User: How does a small helical binder grip a run of strands and loops where greasy side chains lie among charged ones? The target is a thioesterase domain-containing protein.

Target sequence: MTRSTAQEGVEFARDYHKKVKFAAHLGIEQIVLEPGVARMACALQPHMTNSWGIAHGGVIMTLLDVTLCMAARTLHPHSAGIMTIELSTAFIDGGKGTLQSEARVLRDGRSLIFVEGEVRNEDGTLVAKAQGTVRARQAKASE

Starting binder: MRVEGLNARQRRIFRAMLRRRIEVLKELKRIFEAAGDPDNPDAIADIEDEIEDIRRVLRRYFGD

The predicted pose of the binder on its target:
């Protein structure tokens, strides 16, 4: 990947989460984007937690999915989008307060992109680990 | 893959996740093998490479 392609990919991915309505609804915010890497955050609200303030697993999975796809998006600036093929999540401890996620591309393959990520509480407690397979959609040439 | 810094419980959970992921990827491979998409040989090769990477992690960090 050339330097200009890497810069283009990061710029392409910047603020994309604001256009994803479900991510915007959850208040998911961008912290860091670098080539093949994304870090995001989600401040938990009462509708996202049980009565003890512990995040529902679906919120954690959504945060991971968004973050994994953002990491892949930084490497594919001309794609029509990033599609999740599968996501495997291990839930380790309860999520509380503001969740922080980080994802990176493990392998940018010939056809598939393999990604990994994790979610932590602000205090560094590991909440979840995940790996996923995503694919960059090609834009049709004659559109 | 990051294994460092996990306590014993976290390591057991992560090991189980990686073992399960190999089975998920094997099934994904079978799905691509059955489909007629021209990109499938590349997808199948990518999946095989990823399975081998996970096997290396399991051997190196978990003695598998």
């Amino acid at each position: 990947m050339t330097r200009s392609t890497a810069q283009e990919g990061v710029e392409f991915a910047r603020d994309y989460h604001k256009k994803v309505k479900f991510a915007a609804h959850l208040g998911i915010e961008q912290i860091v984007l670098e080539p093949g890497v994304a870090r995001m955050a989600c401040a938990l609200q009462p509708h996202m937690t049980n009565s003890w303030g512990i995040a529902h697993g679906g919120v954690i999975m959504t945060l991971l999915d968004v973050t994994l796809c953002m990491a892949a998006r930084t490497l594919h600036p001309h794609s029509a989008g990033i599609m999740t093929i599968e996501l495997s999540t291990a839930f380790i401890d309860g999520g509380k307060g503001t969740l922080q996620s980080e994802a990176r591309v493990l392998r940018d393959g010939r056809s598939l992109i393999f990604v990994e990520g994790e979610v932590r509480n602000e205090d560094g407690t590991l909440v979840a680990k995940a790996q996923g397979t995503v694919r960059a959609r090609q834009a049709k040439a004659s559109e | 893959m990051r294994v460092e810094g996990l306590n014993a419980r976290q390591r057991r959970i992560f090991r189980a996740m990686l073992r399960r992921r190999i089975e998920v990827l094997k099934e994904l491979k079978r799905i691509f093998e059955a489909a007629g998409d021209p990109d499938n040989p590349d997808a199948i090769a990518d999946i095989e490479d990823e399975i081998e990477d996970i096997r290396r992690v399991l051997r190196r960090y978990f003695g598998d």

Expert: It has to cover the nonpolar surface while giving buried polar groups partners to replace water. This 64-residue binder brings an N-terminal loop and two helices to the task; any residue numbered above 64 here is the target's. All structures and binding changes come from a computational model judging predicted interfaces, and none is measured.

User: Binder R20 in helix 1 has no steady target contact, and D39 in helix 2 grazes target S111. Do R20->M and D39->Q undermine the starting design?

Expert: No, the variant is predicted to keep pace. Neither new residue holds a target contact, which probably explains the indifference. The start remains the incumbent, the best design so far.

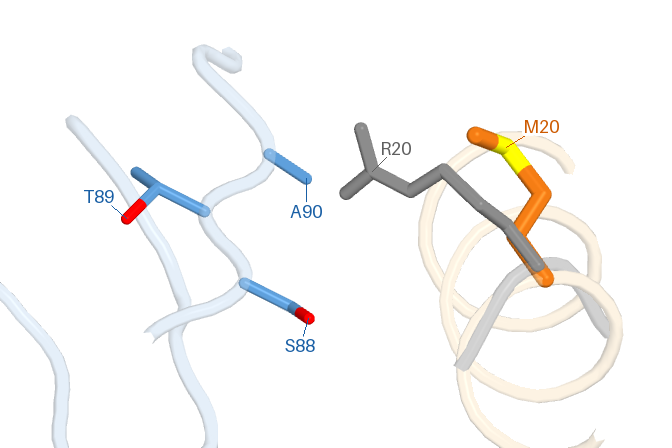
R20->M is shown with target S88, T89 and A90, with the old side chain gray, the new one orange and target residues blue. Each close-up shows one of several predicted models, with close polar atoms joined by dashes; the discussion ignores those that don't recur across predictions.

User: L25 in helix 1 lightly touches target E86, F114 and T133. Is the effect of L25->P on affinity positive, negative or null?

Expert: Strongly negative in the model, so it is dropped. The binder cannot be placed with confidence. Proline lacks a backbone amide hydrogen and likely disrupts the helix.

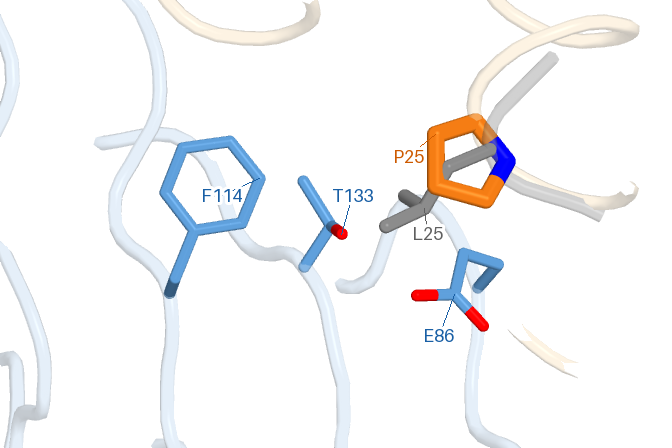
L25->P is shown with target E86, F114 and T133.

User: E50 in helix 2 rests against target F114. I need a binder at least as good as the incumbent. Does E50->H clear that bar?

Expert: Yes, it is predicted to surpass it by far and becomes the incumbent. H50 lies against both L106 and F114, and binder L28 gains target T133, although helix 1 loses some other contacts. A largely neutral ring probably suits this greasy patch better than a carboxylate, which is costly to strip of water.

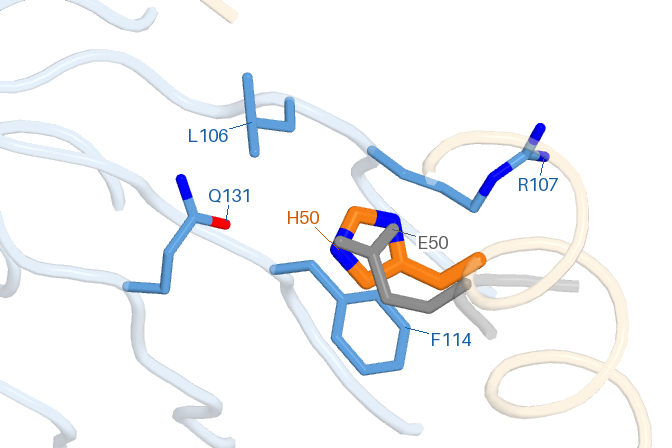
E50->H is shown with target L106, R107, F114 and Q131.

User: In helix 2, D42 leans on target R110 and D53 forms a salt bridge with R107. After D42->Q and D53->Q, how well does this binder bind?

Expert: Much less well, the model predicts, so the incumbent stays. Q42 touches R110 and S111, while Q53 trades the salt bridge for a hydrogen bond to the L106 backbone. Removing negative charge beside target arginines probably hurts, though the mutations' shares cannot be separated.

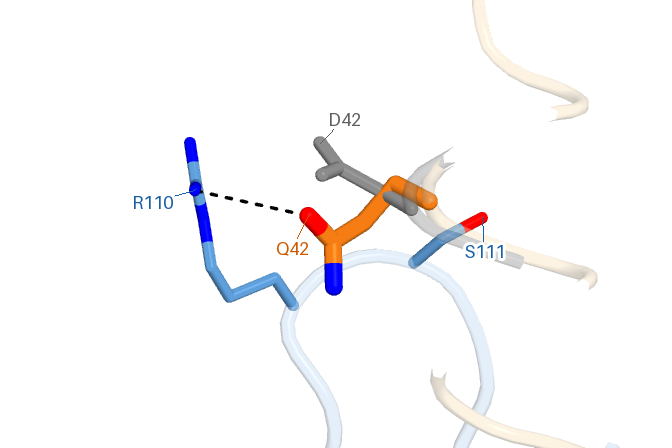
D42->Q is shown with target R110 and S111.

User: H50 covers target L106 and F114. What happens to affinity with H50->I?

Expert: Predicted affinity falls, and histidine stays. Isoleucine reaches the same residues, while binder L28 loses T133 and M17 shifts from K129 to A90. Greasiness alone seems insufficient; a branched side chain may fit less well than a flat ring.

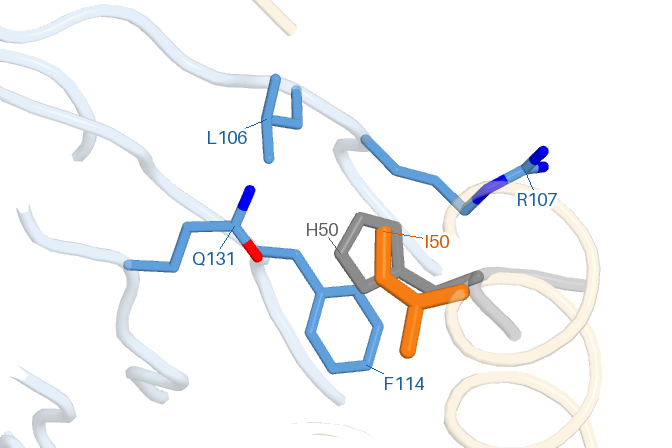
H50->I is shown with target L106, R107, F114 and Q131.

User: In helix 1, F14 lies against target K129, and K29 has no lasting target contact. Do F14->Y and K29->A undermine what the incumbent does well?

Expert: No, they are predicted to build on it, and both are carried forward. Y14 keeps K129 and adds packing and a hydrogen bond to target E116, which the backbone of binder R2 also engages. A29 stays off the target. The new hydroxyl is a plausible cause, but neither mutation is tested alone.

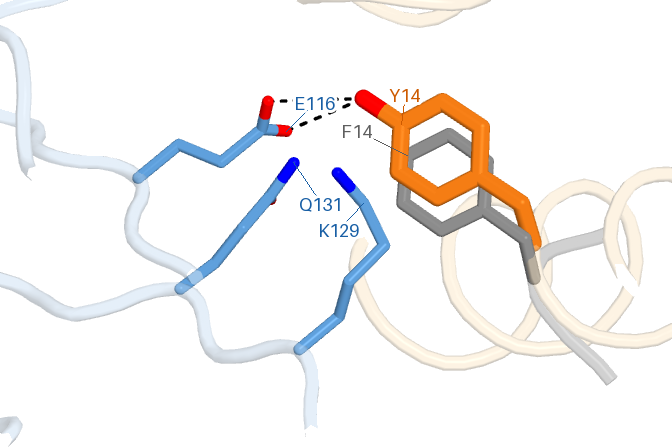
F14->Y is shown with target E116, K129 and Q131.

User: M17 in helix 1 touches target K129, A130 and Q131, and D42 now pairs with R110. Is the effect of M17->W with D42->Y positive, negative or null?

Expert: Negative, by prediction, so neither is kept. W17 adds S88 and A90, hydrogen-bonding to S88, and Y42 replaces the R110 salt bridge with a hydrogen bond and packing. Binder R2 and Y14 lose their hydrogen bonds to E116. The bulky indole may displace its neighbors, though the lost charge could also matter.

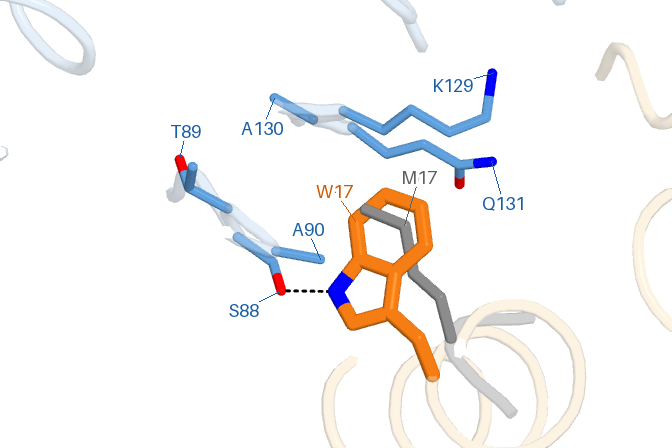
M17->W is shown with target S88, T89, A90, K129, A130 and Q131.

User: P41 in helix 2 makes no regular target contact, while H50 sits on L106 and F114. Is a variant with P41->A and H50->N at least as good as the incumbent?

Expert: No, it falls short in the model and is set aside. A41 finds no partner, and N50 keeps F114 but loses L106. The smaller, polar amide probably covers the patch poorly, although an effect of A41 cannot be excluded.

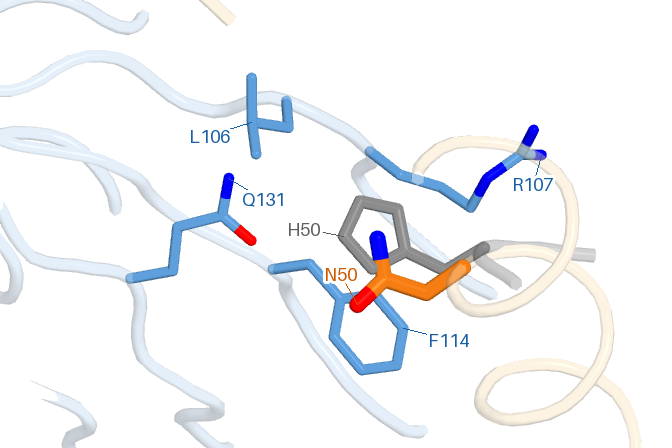
H50->N is shown with target L106, R107, F114 and Q131.

User: Binder loop residue R2 pairs with target E102, sits near the like-charged R104 and bonds to E116 through its backbone. I13 in helix 1 touches I92. How well does the binder do after R2->K and I13->L?

Expert: It is expected to bind about as well as before, so the incumbent stands. K2 keeps the backbone bond and pairs with E118, with R104 and R120 nearby, while L13 still meets I92. Both swaps preserve the chemistry, which likely explains the tie.

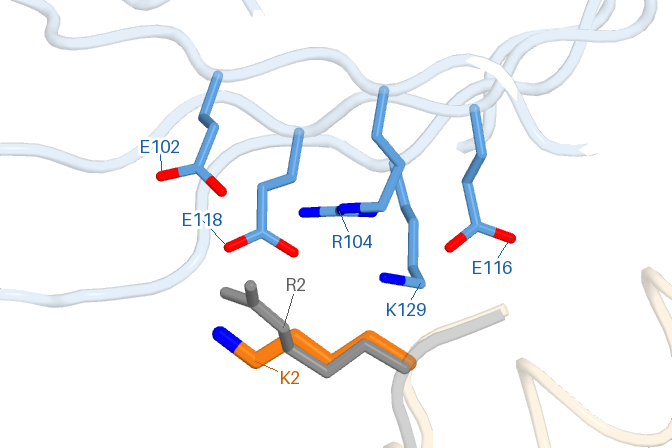
R2->K is shown with target E102, R104, E116, E118 and K129.

User: V24 in helix 1 grazes target E86. D46 in helix 2 nestles against G109 and F114 and hydrogen-bonds to the backbone of R110, S111 and L112. What happens to affinity with V24->H and D46->N?

Expert: Computed affinity falls sharply, and both are dropped. H24 only brushes S88. N46 loses the bond to R110, and binder R2 and Y14 lose theirs to E116. A carboxylate probably suits this loop's backbone NH groups better than a neutral amide does, though H24 may share the blame.

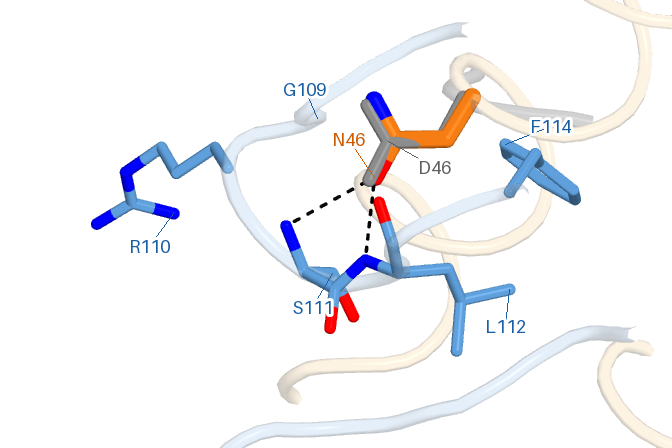
D46->N is shown with target G109, R110, S111, L112 and F114.

User: Binder loop residue M1 touches target L106 and E116, and D49 in helix 2 leans on R107. Do M1->Y and D49->E undermine the incumbent?

Expert: No, predicted binding keeps pace, and the incumbent remains. Y1 retains only L106, while E49 forms salt bridges with R107 and R110. These may be too exposed to water to add much, or losses elsewhere may offset them.

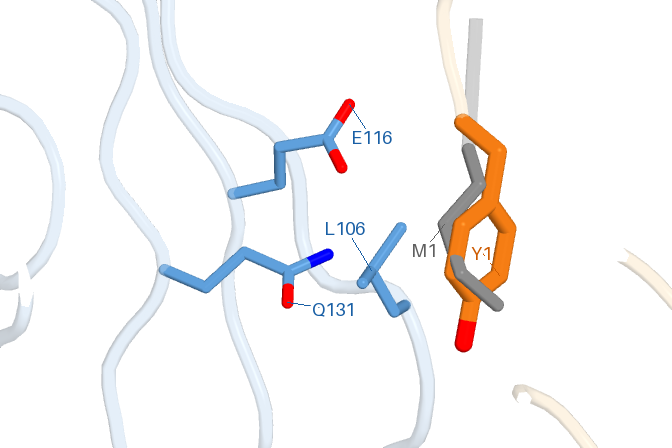
M1->Y is shown with target L106, E116 and Q131.

User: R21 in helix 1 pairs with target E86 and hydrogen-bonds to Q131, T133 and the G132 backbone. D46 holds the backbone from R110 to L112. Is the effect of R21->S with D46->L positive, negative or null?

Expert: Strongly negative in the prediction, so neither is kept. S21 scarcely reaches Q131, and L46 still touches G109 and F114 but makes none of the loop hydrogen bonds. Losing both polar networks likely explains the drop, in unknown proportions.

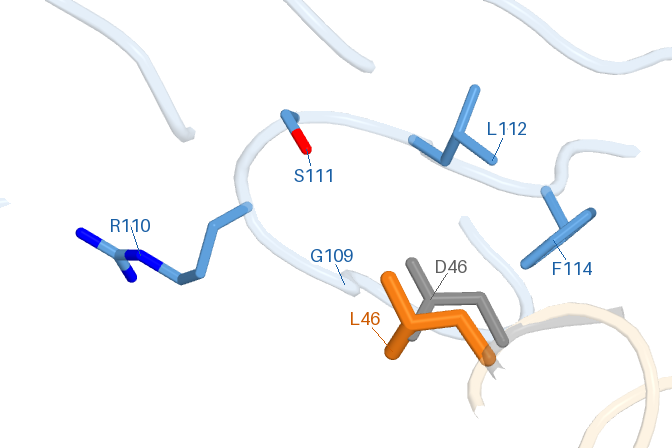
D46->L is shown with target G109, R110, S111, L112 and F114.

User: M17 rests on target K129, A130 and Q131, while N40 in helix 2 has no stable target contact. Do M17->F and N40->S clear the incumbent's bar?

Expert: Yes, the variant is predicted to surpass it and becomes the incumbent. F17 spans S88, T89, A90, A130 and Q131, and S40 stays off the target. Binder R21 gains a hydrogen bond to S88 and F32 meets R135, although Y14 loses its bond to E116. A phenyl ring may fit across these strands better than the larger tryptophan, but each came with another mutation.

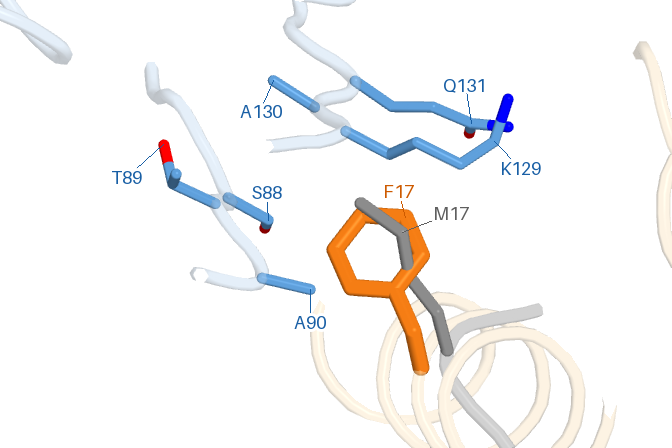
M17->F is shown with target S88, T89, A90, K129, A130 and Q131.

User: Q10 in helix 1 skims target I92, D93 and L126. H50 now hydrogen-bonds to Q131 as well as covering L106 and F114. What happens to affinity with Q10->E and H50->R?

Expert: Modelled affinity falls, so the incumbent stays. E10 rests on L126 but puts negative charge near D93. R50 keeps histidine's partners, while binder R21 loses its bond to Q131. Repulsion at position 10, a flexible charged chain on the greasy patch, or both could be responsible.

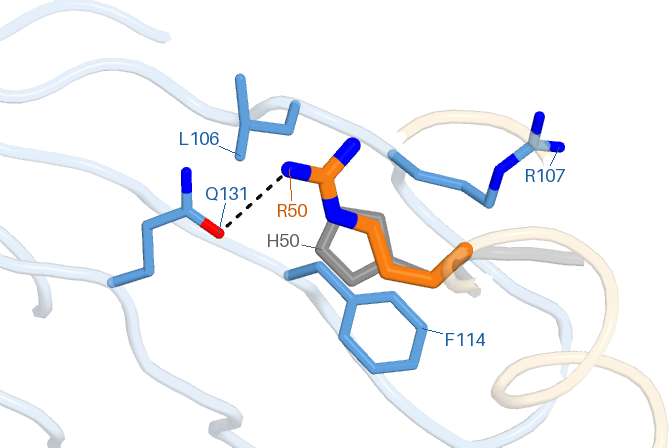
H50->R is shown with target L106, R107, F114 and Q131.

User: D42 lies against target R110 and forms a salt bridge with it. After D42->W, how well does this binder bind?

Expert: About as well as before, by prediction, and aspartate stays. W42 still lies against R110. The salt bridge seems dispensable, or contact between the ring and the arginine may compensate for it.

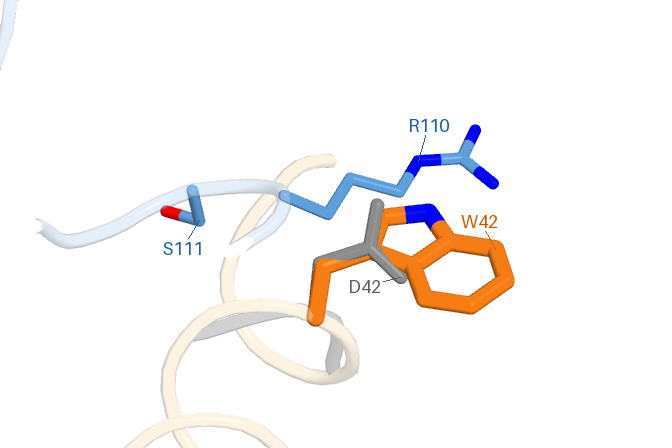
D42->W is shown with target R110 and S111.

User: Y14 rests against target K129. Does Y14->V undermine the incumbent?

Expert: Yes, it weakens predicted binding and is dropped. V14 still touches K129, and binder M1 shifts from L106 to Q131, so the contacts explain little. Valine may cover less of the lysine, and it generally suits helices poorly.

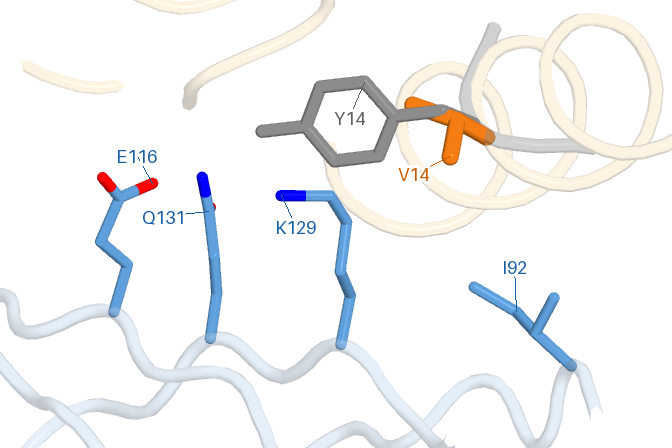
Y14->V is shown with target I92, E116, K129 and Q131.

User: D49 leans on target R107, and H50 engages L106, F114 and Q131. Is the effect of D49->Q with H50->F positive, negative or null?

Expert: Roughly null in the model, leaving the incumbent in place. Q49 hydrogen-bonds to R107, and F50 touches L106, R107, F114 and Q131 without histidine's hydrogen bond. This fits a preference for a flat ring at position 50, although the mutations could be offsetting each other.

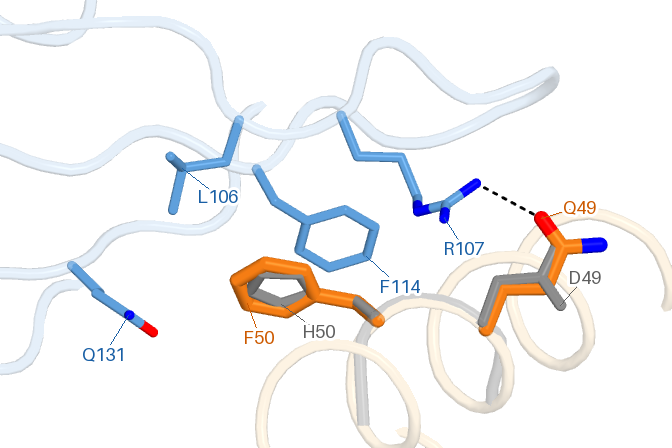
H50->F and D49->Q are shown with target L106, R107, F114 and Q131.

User: R2, near target R104, now bonds to K129 through its backbone, and D46 still holds the target loop. Is a variant with R2->P and D46->P at least as good as the incumbent?

Expert: No, it is predicted to fall far short and is discarded. P2 merely brushes E116 and K129. P46 keeps G109 and F114 but loses the loop hydrogen bonds. The missing bonds at both sites are likely causes, and proline may also distort helix 2.

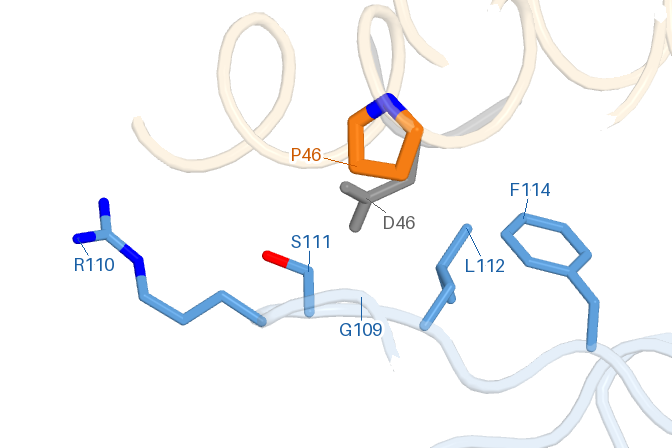
D46->P is shown with target G109, R110, S111, L112 and F114.

User: D53 forms a salt bridge with target R107. What happens to affinity with D53->Y?

Expert: Predicted affinity falls, so aspartate stays. Y53 gives up the bridge and only grazes L106. Because this mutation comes alone, it supports the inference that the charge pairing matters.

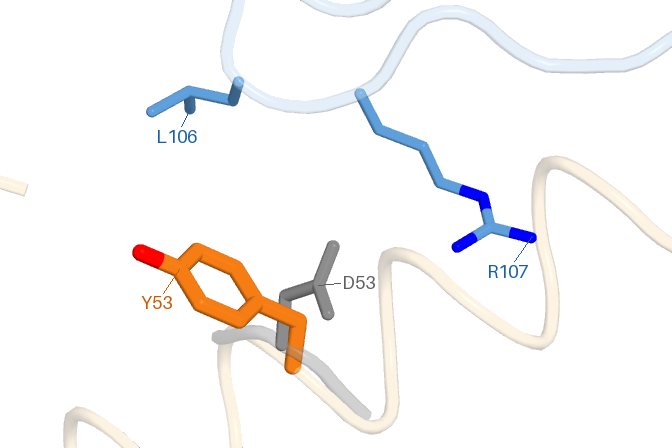
D53->Y is shown with target L106 and R107.

User: Which design ranks best overall?

Expert: The variant carrying E50->H, F14->Y, K29->A, M17->F and N40->S. It is predicted to bind far better than the start, and its interface is modelled with confidence.

Its sequence: MRVEGLNARQRRIYRAFLRRRIEVLKELARIFEAAGDPDSPDAIADIEDHIEDIRRVLRRYFGD

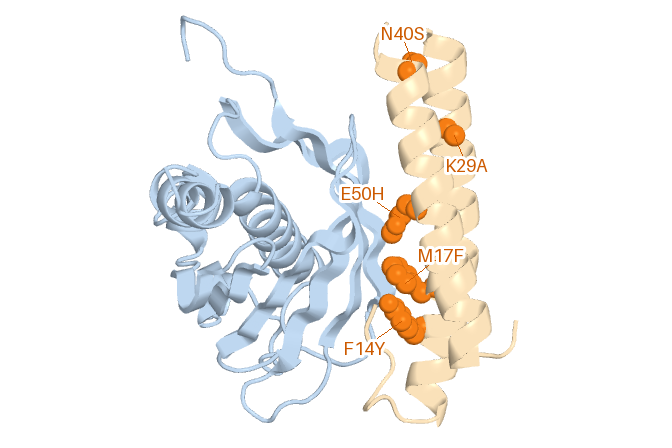
The whole final complex is shown with the target pale blue, the binder pale orange and side chains that differ from the start as orange spheres.

User: What does this target want from a binder?

Expert: The predictions favor rings against the target's strands: histidine, or perhaps phenylalanine, at binder position 50 over L106 and F114, phenylalanine at 17 across S88 to A90, and tyrosine at 14 beside K129. Of these, H50 has the clearest support. They also favor keeping binder D53 opposite target R107 and, on the evidence of paired mutations, D46 against the backbone of R110 to L112 and R21 beside E86, Q131 and T133.

Binder positions 1, 13, 20, 39, 42 and 49 appear more tolerant, and extra contacts or salt bridges do not guarantee better predicted binding. The predictions argue against new prolines within the helices, valine at 14, nonaromatic side chains at 50, giving up the carboxylates at 46 and 53, and possibly a ring as large as tryptophan at 17.